# Substitutions in an antibody Fv against glutaredoxin

Glutaredoxin target: MNAKQAKLGEKEALELVEQVSEIYAAKGKKLVHLKLKKDQPSRETLKKLMLGPTGNLRAPTLRKGKTLLVGFDEETYEKLLG

Starting Fv, numbered sequentially along each chain: VH: QVQLVQSGAEVKKPGSSVKVSCKASGGDSSSYPISWVRQAPGQGLEWMGWILRKIGVANYAQKFQGRVIITADESSNTAYMELNSLKSEDTAVYYCAKQGIPSPGDSDDDPGGGIDIWGQGTMVTVSS VL: DIVLTQTPLSLPVSLGDQASISCRSSQSVYDEDFGDDLHWYLQKPGQSPKLLIYKVSNRYSGVPDRFSGSGSGTDFTLKISRVEAEDLGVYFCSQSLDFERMTFGAGTKLELK

All structures and binding effects described here were predicted by computation, and none was measured.

## Heavy V57L and light E100R

Heavy V57 in CDR-H2 only grazed target F72 and T76, while light E100 in CDR-L3 brushed target K29. Predicted affinity rose, and this candidate became the template.

Heavy L57 packed against target F72, and light R100 remained at the fringe of target G28 and K29. Leucine's longer reach toward the aromatic ring was a plausible cause, although the substitutions were not tested separately.

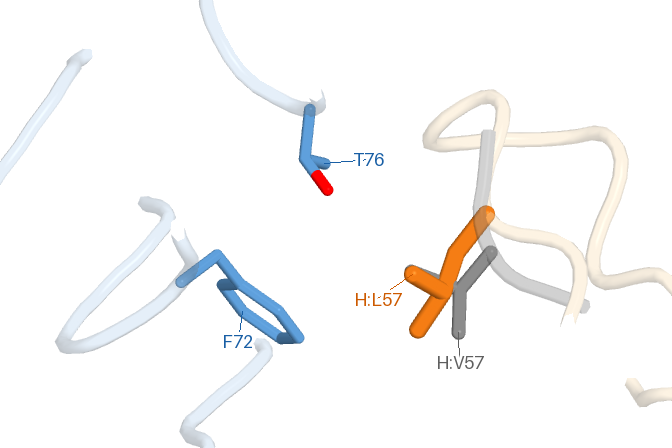
Heavy V57L near target F72 and T76, with the old side chain gray, the new one orange and target residues blue. Dashes in these pictures mark polar contacts in a single prediction; the description keeps to bonds found in a majority of the models.

## Heavy P102L and light L97Q

Heavy P102 in CDR-H3 shared a backbone hydrogen bond with target H33. Light L97 in CDR-L3 lay against target K29 and made a backbone hydrogen bond to K30. The predicted effect was positive, so both substitutions entered the template.

Heavy L102 kept its bond and added packing against target K30 and V32, while light Q97 retained only its bond. The added nonpolar contact may have outweighed the packing given up.

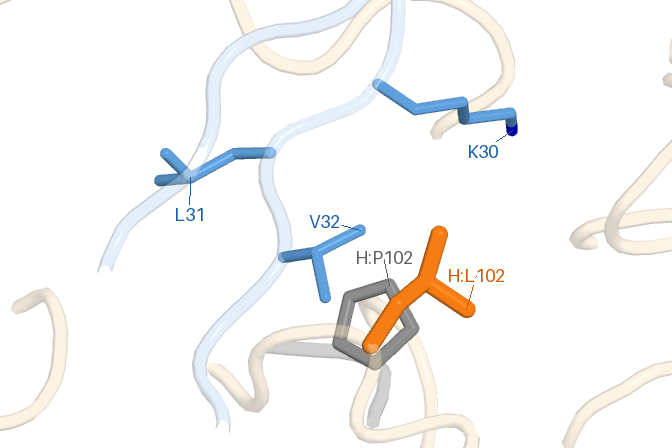
Heavy P102L beside target K30, L31 and V32.

## Heavy L52F and light F99W

Heavy L52 in CDR-H2 rested on target Y24. Light F99 in CDR-L3 covered target A26, K29, K30 and L31, with a backbone hydrogen bond to K29. Predicted binding was essentially unchanged, and the template stayed.

Heavy F52 still met target Y24, and light W99 traded target A26 for F72. The larger side chains apparently did much the same job.

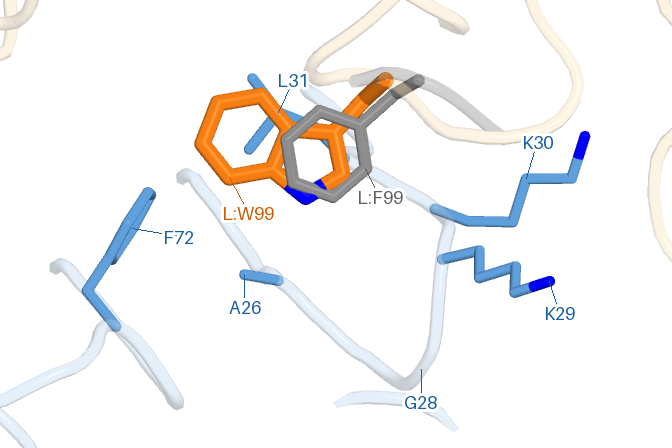
Light F99W among target A26, K29, K30, L31 and F72.

## Heavy S103Y and light Q97W

Heavy S103 in CDR-H3 hydrogen-bonded to target D39 and the backbone of H33, and light Q97 had its backbone bond to target K30. Predicted affinity fell, and neither substitution was kept.

Heavy Y103 leaned on target H33 and K35 but made neither of serine's bonds. Light W97 kept its bond and added packing against target K29, which left the missing serine as the likelier cause.

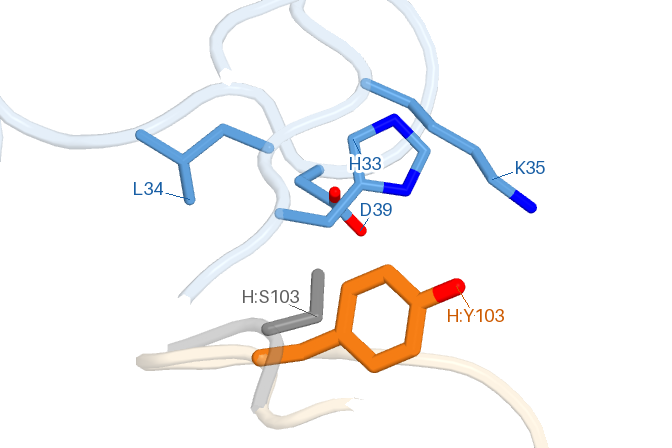
Heavy S103Y near target H33, K35 and D39.

## Heavy L102T/G105S/D109T

Within CDR-H3, heavy L102 packed against target K30 and V32, heavy G105 skimmed target L34, D39 and P41, and heavy D109 formed a salt bridge with target K38. The candidate had reduced predicted binding and was dropped.

Heavy T102 held only the backbone bond, heavy S105 grazed target D39, and heavy T109 had no lasting contact. The lost packing, the lost charge pair or both could have been responsible.

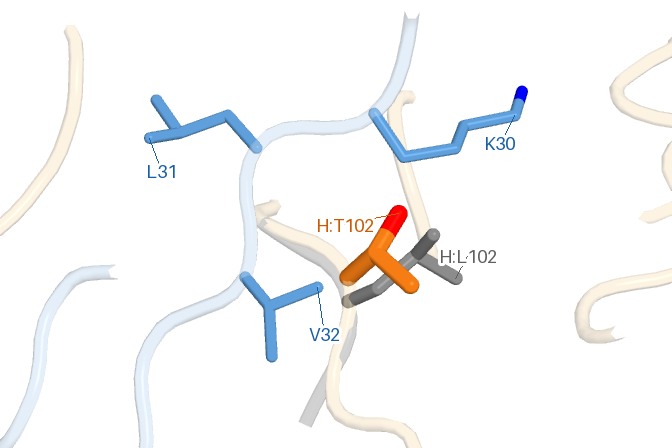
Heavy L102T beside target K30, L31 and V32.

## Heavy L102P/S103R

These substitutions replaced the leucine lying on target K30 and V32 and the serine bonded to target H33 and D39. The predicted effect was negative, leaving the template as it was.

Proline kept the backbone bond without the packing. Heavy R103 contacted target H33 and formed a salt bridge with D39, but sat near target K35 and K38, whose like charges may have offset that gain.

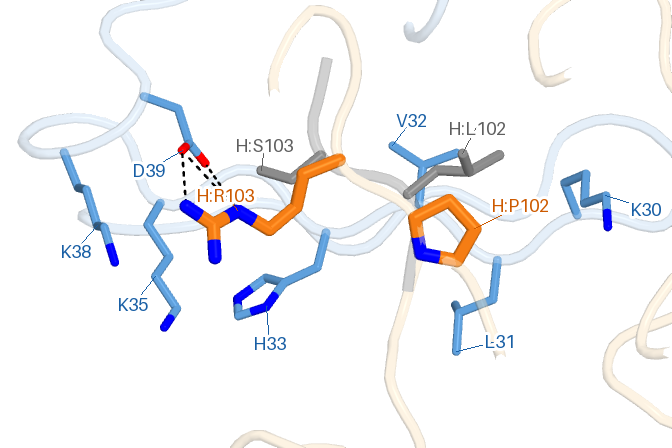
Heavy L102P/S103R with target K30, V32, H33, K35, K38 and D39.

## Light F99G/R100M

Light F99 spanned target A26 and K29 through L31, whereas light R100 hardly reached target G28 and K29. Predicted binding was reduced, and the pair was set aside.

Light G99 preserved only the backbone bond to target K29, and light Q97 lost its bond to target K30. Light M100 reached target L31, which probably could not make up for the missing ring.

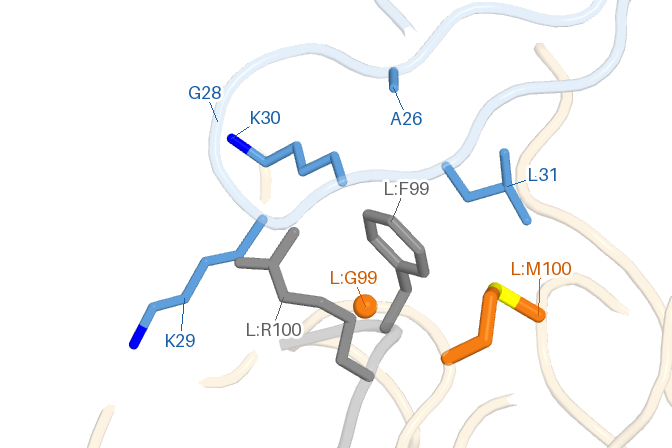
Light F99G/R100M near target A26, G28, K29, K30 and L31.

## Heavy S31R/S103V/D106I

Heavy S31 in CDR-H1 made a backbone hydrogen bond to target Y24. Heavy S103 bonded to target H33 and D39, and heavy D106 paired backbones with that same aspartate. Predicted affinity fell sharply, and the template was retained.

Heavy V103 and I106 both packed against target D39, replacing hydrogen bonds with hydrocarbon beside a charged residue, a likely penalty. Heavy R31 gained a hydrogen bond to target H33 and a salt bridge with D39, but also approached the positive target residues K35 and K38.

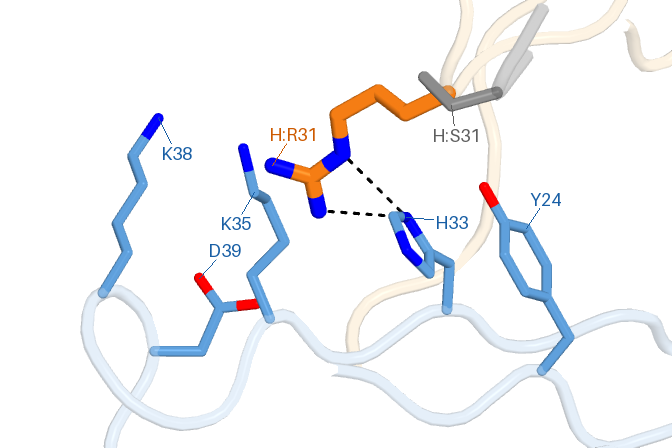
Heavy S31R near target Y24, H33, K35, K38 and D39.

## Heavy L102M/D106W

Heavy L102 sat on target K30 and V32, and heavy D106 shared a backbone bond with target D39. This candidate was not carried forward, as its predicted effect was negative.

Heavy M102 added packing and a backbone bond at target L31, and heavy W106 lay against target K48 and L49. However, the bond to target D39 vanished, as did the salt bridge from heavy D109 to target K38. Those polar contacts may have been worth more than the new ones.

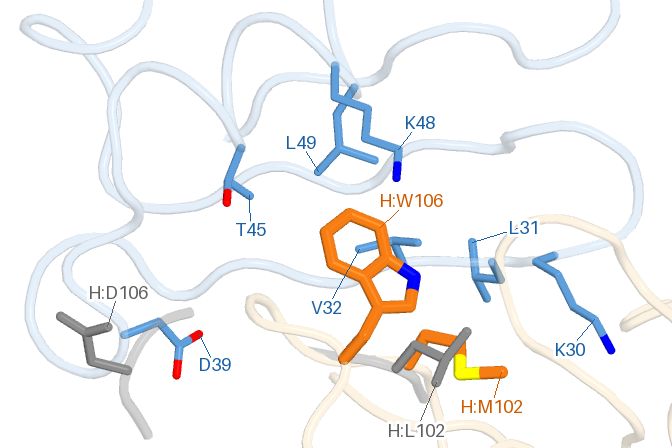
Heavy L102M/D106W with target K30, L31, V32, D39, K48 and L49.

## Heavy L102M and light D98M

Here the leucine on target K30 and V32 was replaced along with light D98, which rested against target K29. Predicted binding was greatly reduced, so the template stood.

Both methionines preserved the earlier packing, and heavy M102 again bonded to the backbone of target L31. Heavy D109 lost its bridge to target K38, and removing an acid beside target K29 may also have hurt, but the contacts did not fully explain so large a drop.

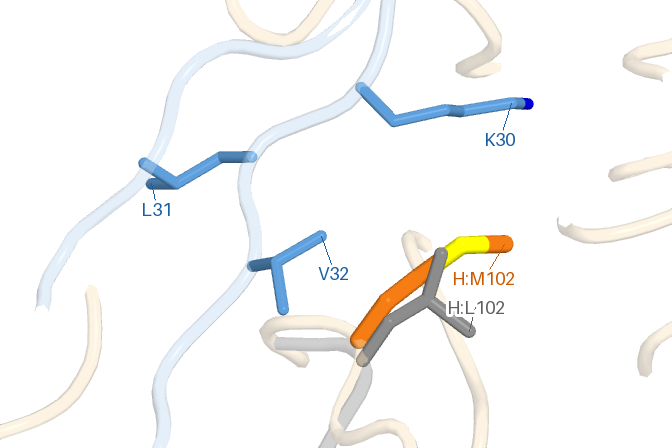
Heavy L102M beside target K30, L31 and V32.

## Heavy S103G and light S96L/D98K

Heavy S103 bonded to target H33 and D39, light S96 brushed target K30, and light D98 lay against target K29. The predicted effect was strongly negative, and all three substitutions were discarded.

Heavy G103 lost serine's bonds, light L96 made no stable contact, and light K98 scarcely reached target K29. Neighboring binder residues also lost contacts with target K30 and V32. A missing hydroxyl and a lysine facing a lysine plausibly loosened both CDR3 loops.

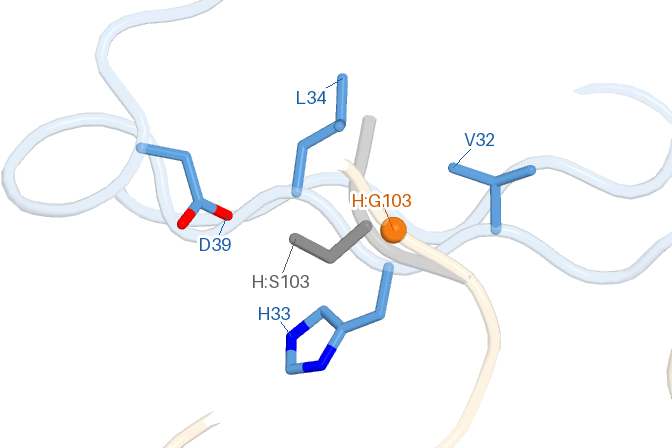
Heavy S103G near target V32, H33, L34 and D39.

## Heavy I55L and light F99D

Heavy I55 in CDR-H2 nestled among target Y24, L69 and F72, while light F99 covered target A26 and K29 through L31. Predicted affinity fell, and the candidate was dropped.

Heavy L55 had the same partners. Light D99 gained a salt bridge with target K30 and a hydrogen bond to the L31 backbone, yet stopped packing against A26 and L31. This suggested that a ring suited the site better than a complementary charge.

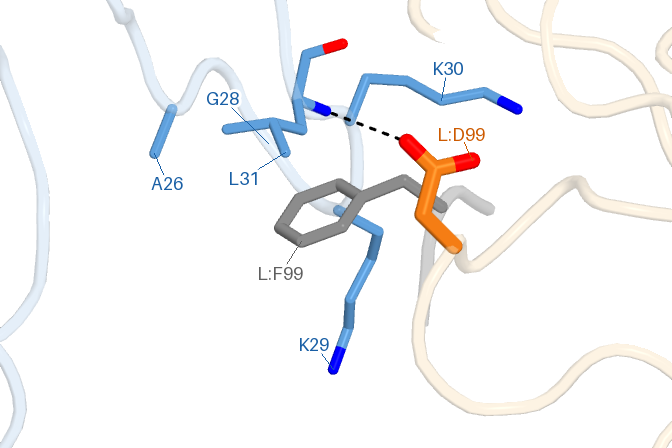
Light F99D among target A26, K29, K30 and L31.

## Light D37G/F99Y

Light D37 in CDR-L1 formed a salt bridge with target K30, part of the patch under light F99. Predicted binding stayed about level, and the template did not change.

Light Y99 kept most of the ring's packing. Light G37 lost contact, but light D31 and D33 formed their own bridges to target K30, perhaps compensating.

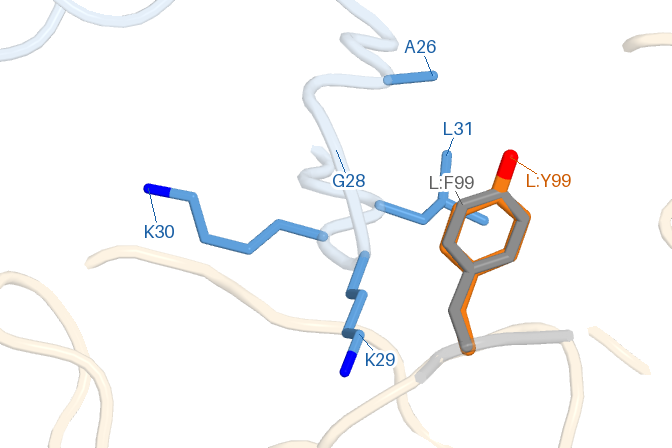
Light F99Y among target A26, K29, K30 and L31.

## Heavy L102W and light D98W

Heavy L102 contacted target K30 and V32, and light D98 touched target K29. With tryptophan at both positions, predicted binding was reduced, and neither was adopted.

Heavy W102 added a backbone bond to target L31 but left K30, while light W98 stayed on target K29. Heavy I101 and D109 lost target V32 and K38, respectively, so the bulk may have displaced CDR-H3.

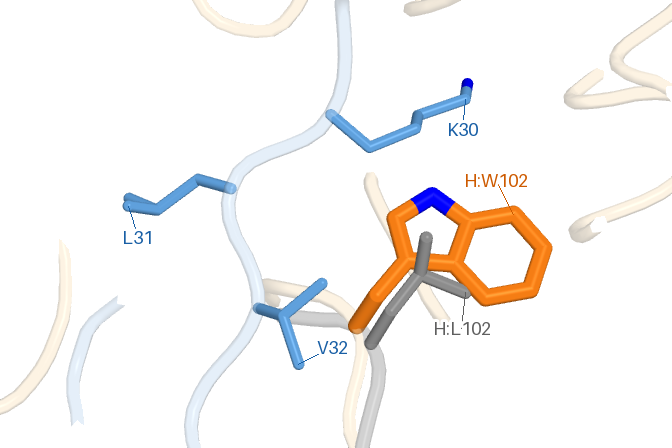
Heavy L102W beside target K30, L31 and V32.

## Heavy P33L and light D37S/Q97Y

Heavy P33 in CDR-H1 had no persistent target contact. Light D37 and Q97 both engaged target K30, through a salt bridge and a backbone bond, respectively. Predicted affinity rose, making this candidate the template.

Light Y97 packed against target K29 but gave up the backbone bond, and neither heavy L33 nor light S37 held a contact. Heavy D28 gained a salt bridge with target K35, and heavy S30 gained backbone bonds to target Y24 and H33, while heavy S31, K54 and I55 lost some contact. Removing proline may have let CDR-H1 resettle, though no substitution could be credited alone.

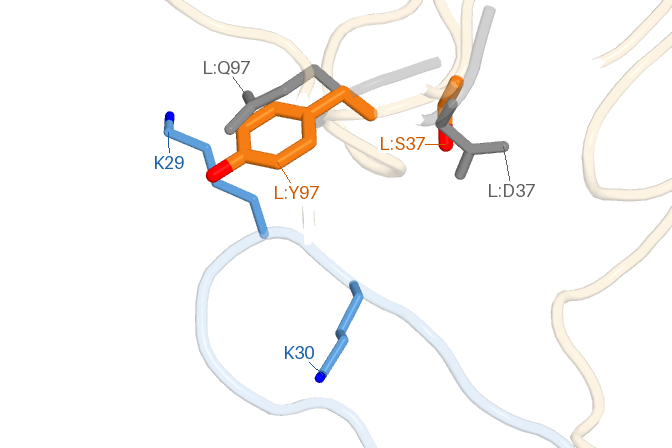
Light D37S/Q97Y near target K29 and K30.

## The resulting design and what the target favored

That last candidate was the best overall, carrying heavy P33L/V57L/P102L and light D37S/L97Y/E100R. Its predicted binding was greatly improved over the start, with moderate confidence in the modelled interface.

Final Fv: VH: QVQLVQSGAEVKKPGSSVKVSCKASGGDSSSYLISWVRQAPGQGLEWMGWILRKIGLANYAQKFQGRVIITADESSNTAYMELNSLKSEDTAVYYCAKQGILSPGDSDDDPGGGIDIWGQGTMVTVSS VL: DIVLTQTPLSLPVSLGDQASISCRSSQSVYDEDFGDSLHWYLQKPGQSPKLLIYKVSNRYSGVPDRFSGSGSGTDFTLKISRVEAEDLGVYFCSQSYDFRRMTFGAGTKLELK

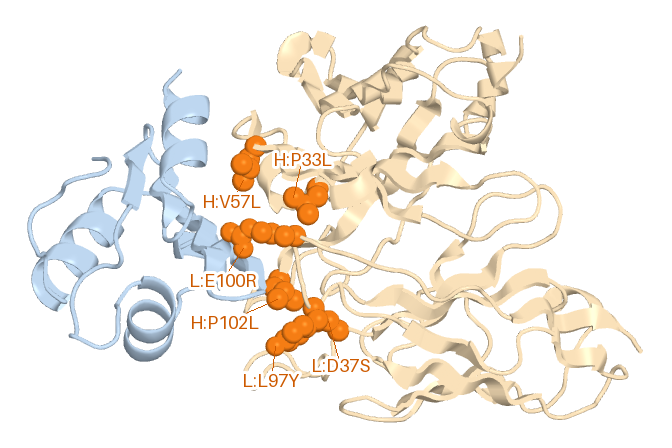
The final complex, with the target pale blue, the binder pale orange and side chains that differ from the start as orange spheres.

The predictions favored CDR-H3 lying along the target strand from K30 to K35, with nonpolar packing from heavy I101, L102 and P104 and hydrogen bonds from the small heavy S103. Every candidate that replaced that leucine or serine fared worse, although each carried other substitutions too. In CDR-H2, they favored hydrophobic side chains at heavy 52, 55 and 57 against target Y24, L69 and F72.

On the light chain, they favored an aromatic ring at position 99 over target K29 through L31. Acids faced the target's lysines: light D31, E32, D33 and D98 served target K29, K30 and K48, and heavy D28 paired with target K35. Light D37 appeared dispensable.

The changes to avoid, as inferred from combined substitutions, were removing the light 99 ring or light 98 acid, adding positive charge close to target K35 and K38, and trading CDR-H3's polar contacts around target K38 and D39 for hydrophobic bulk.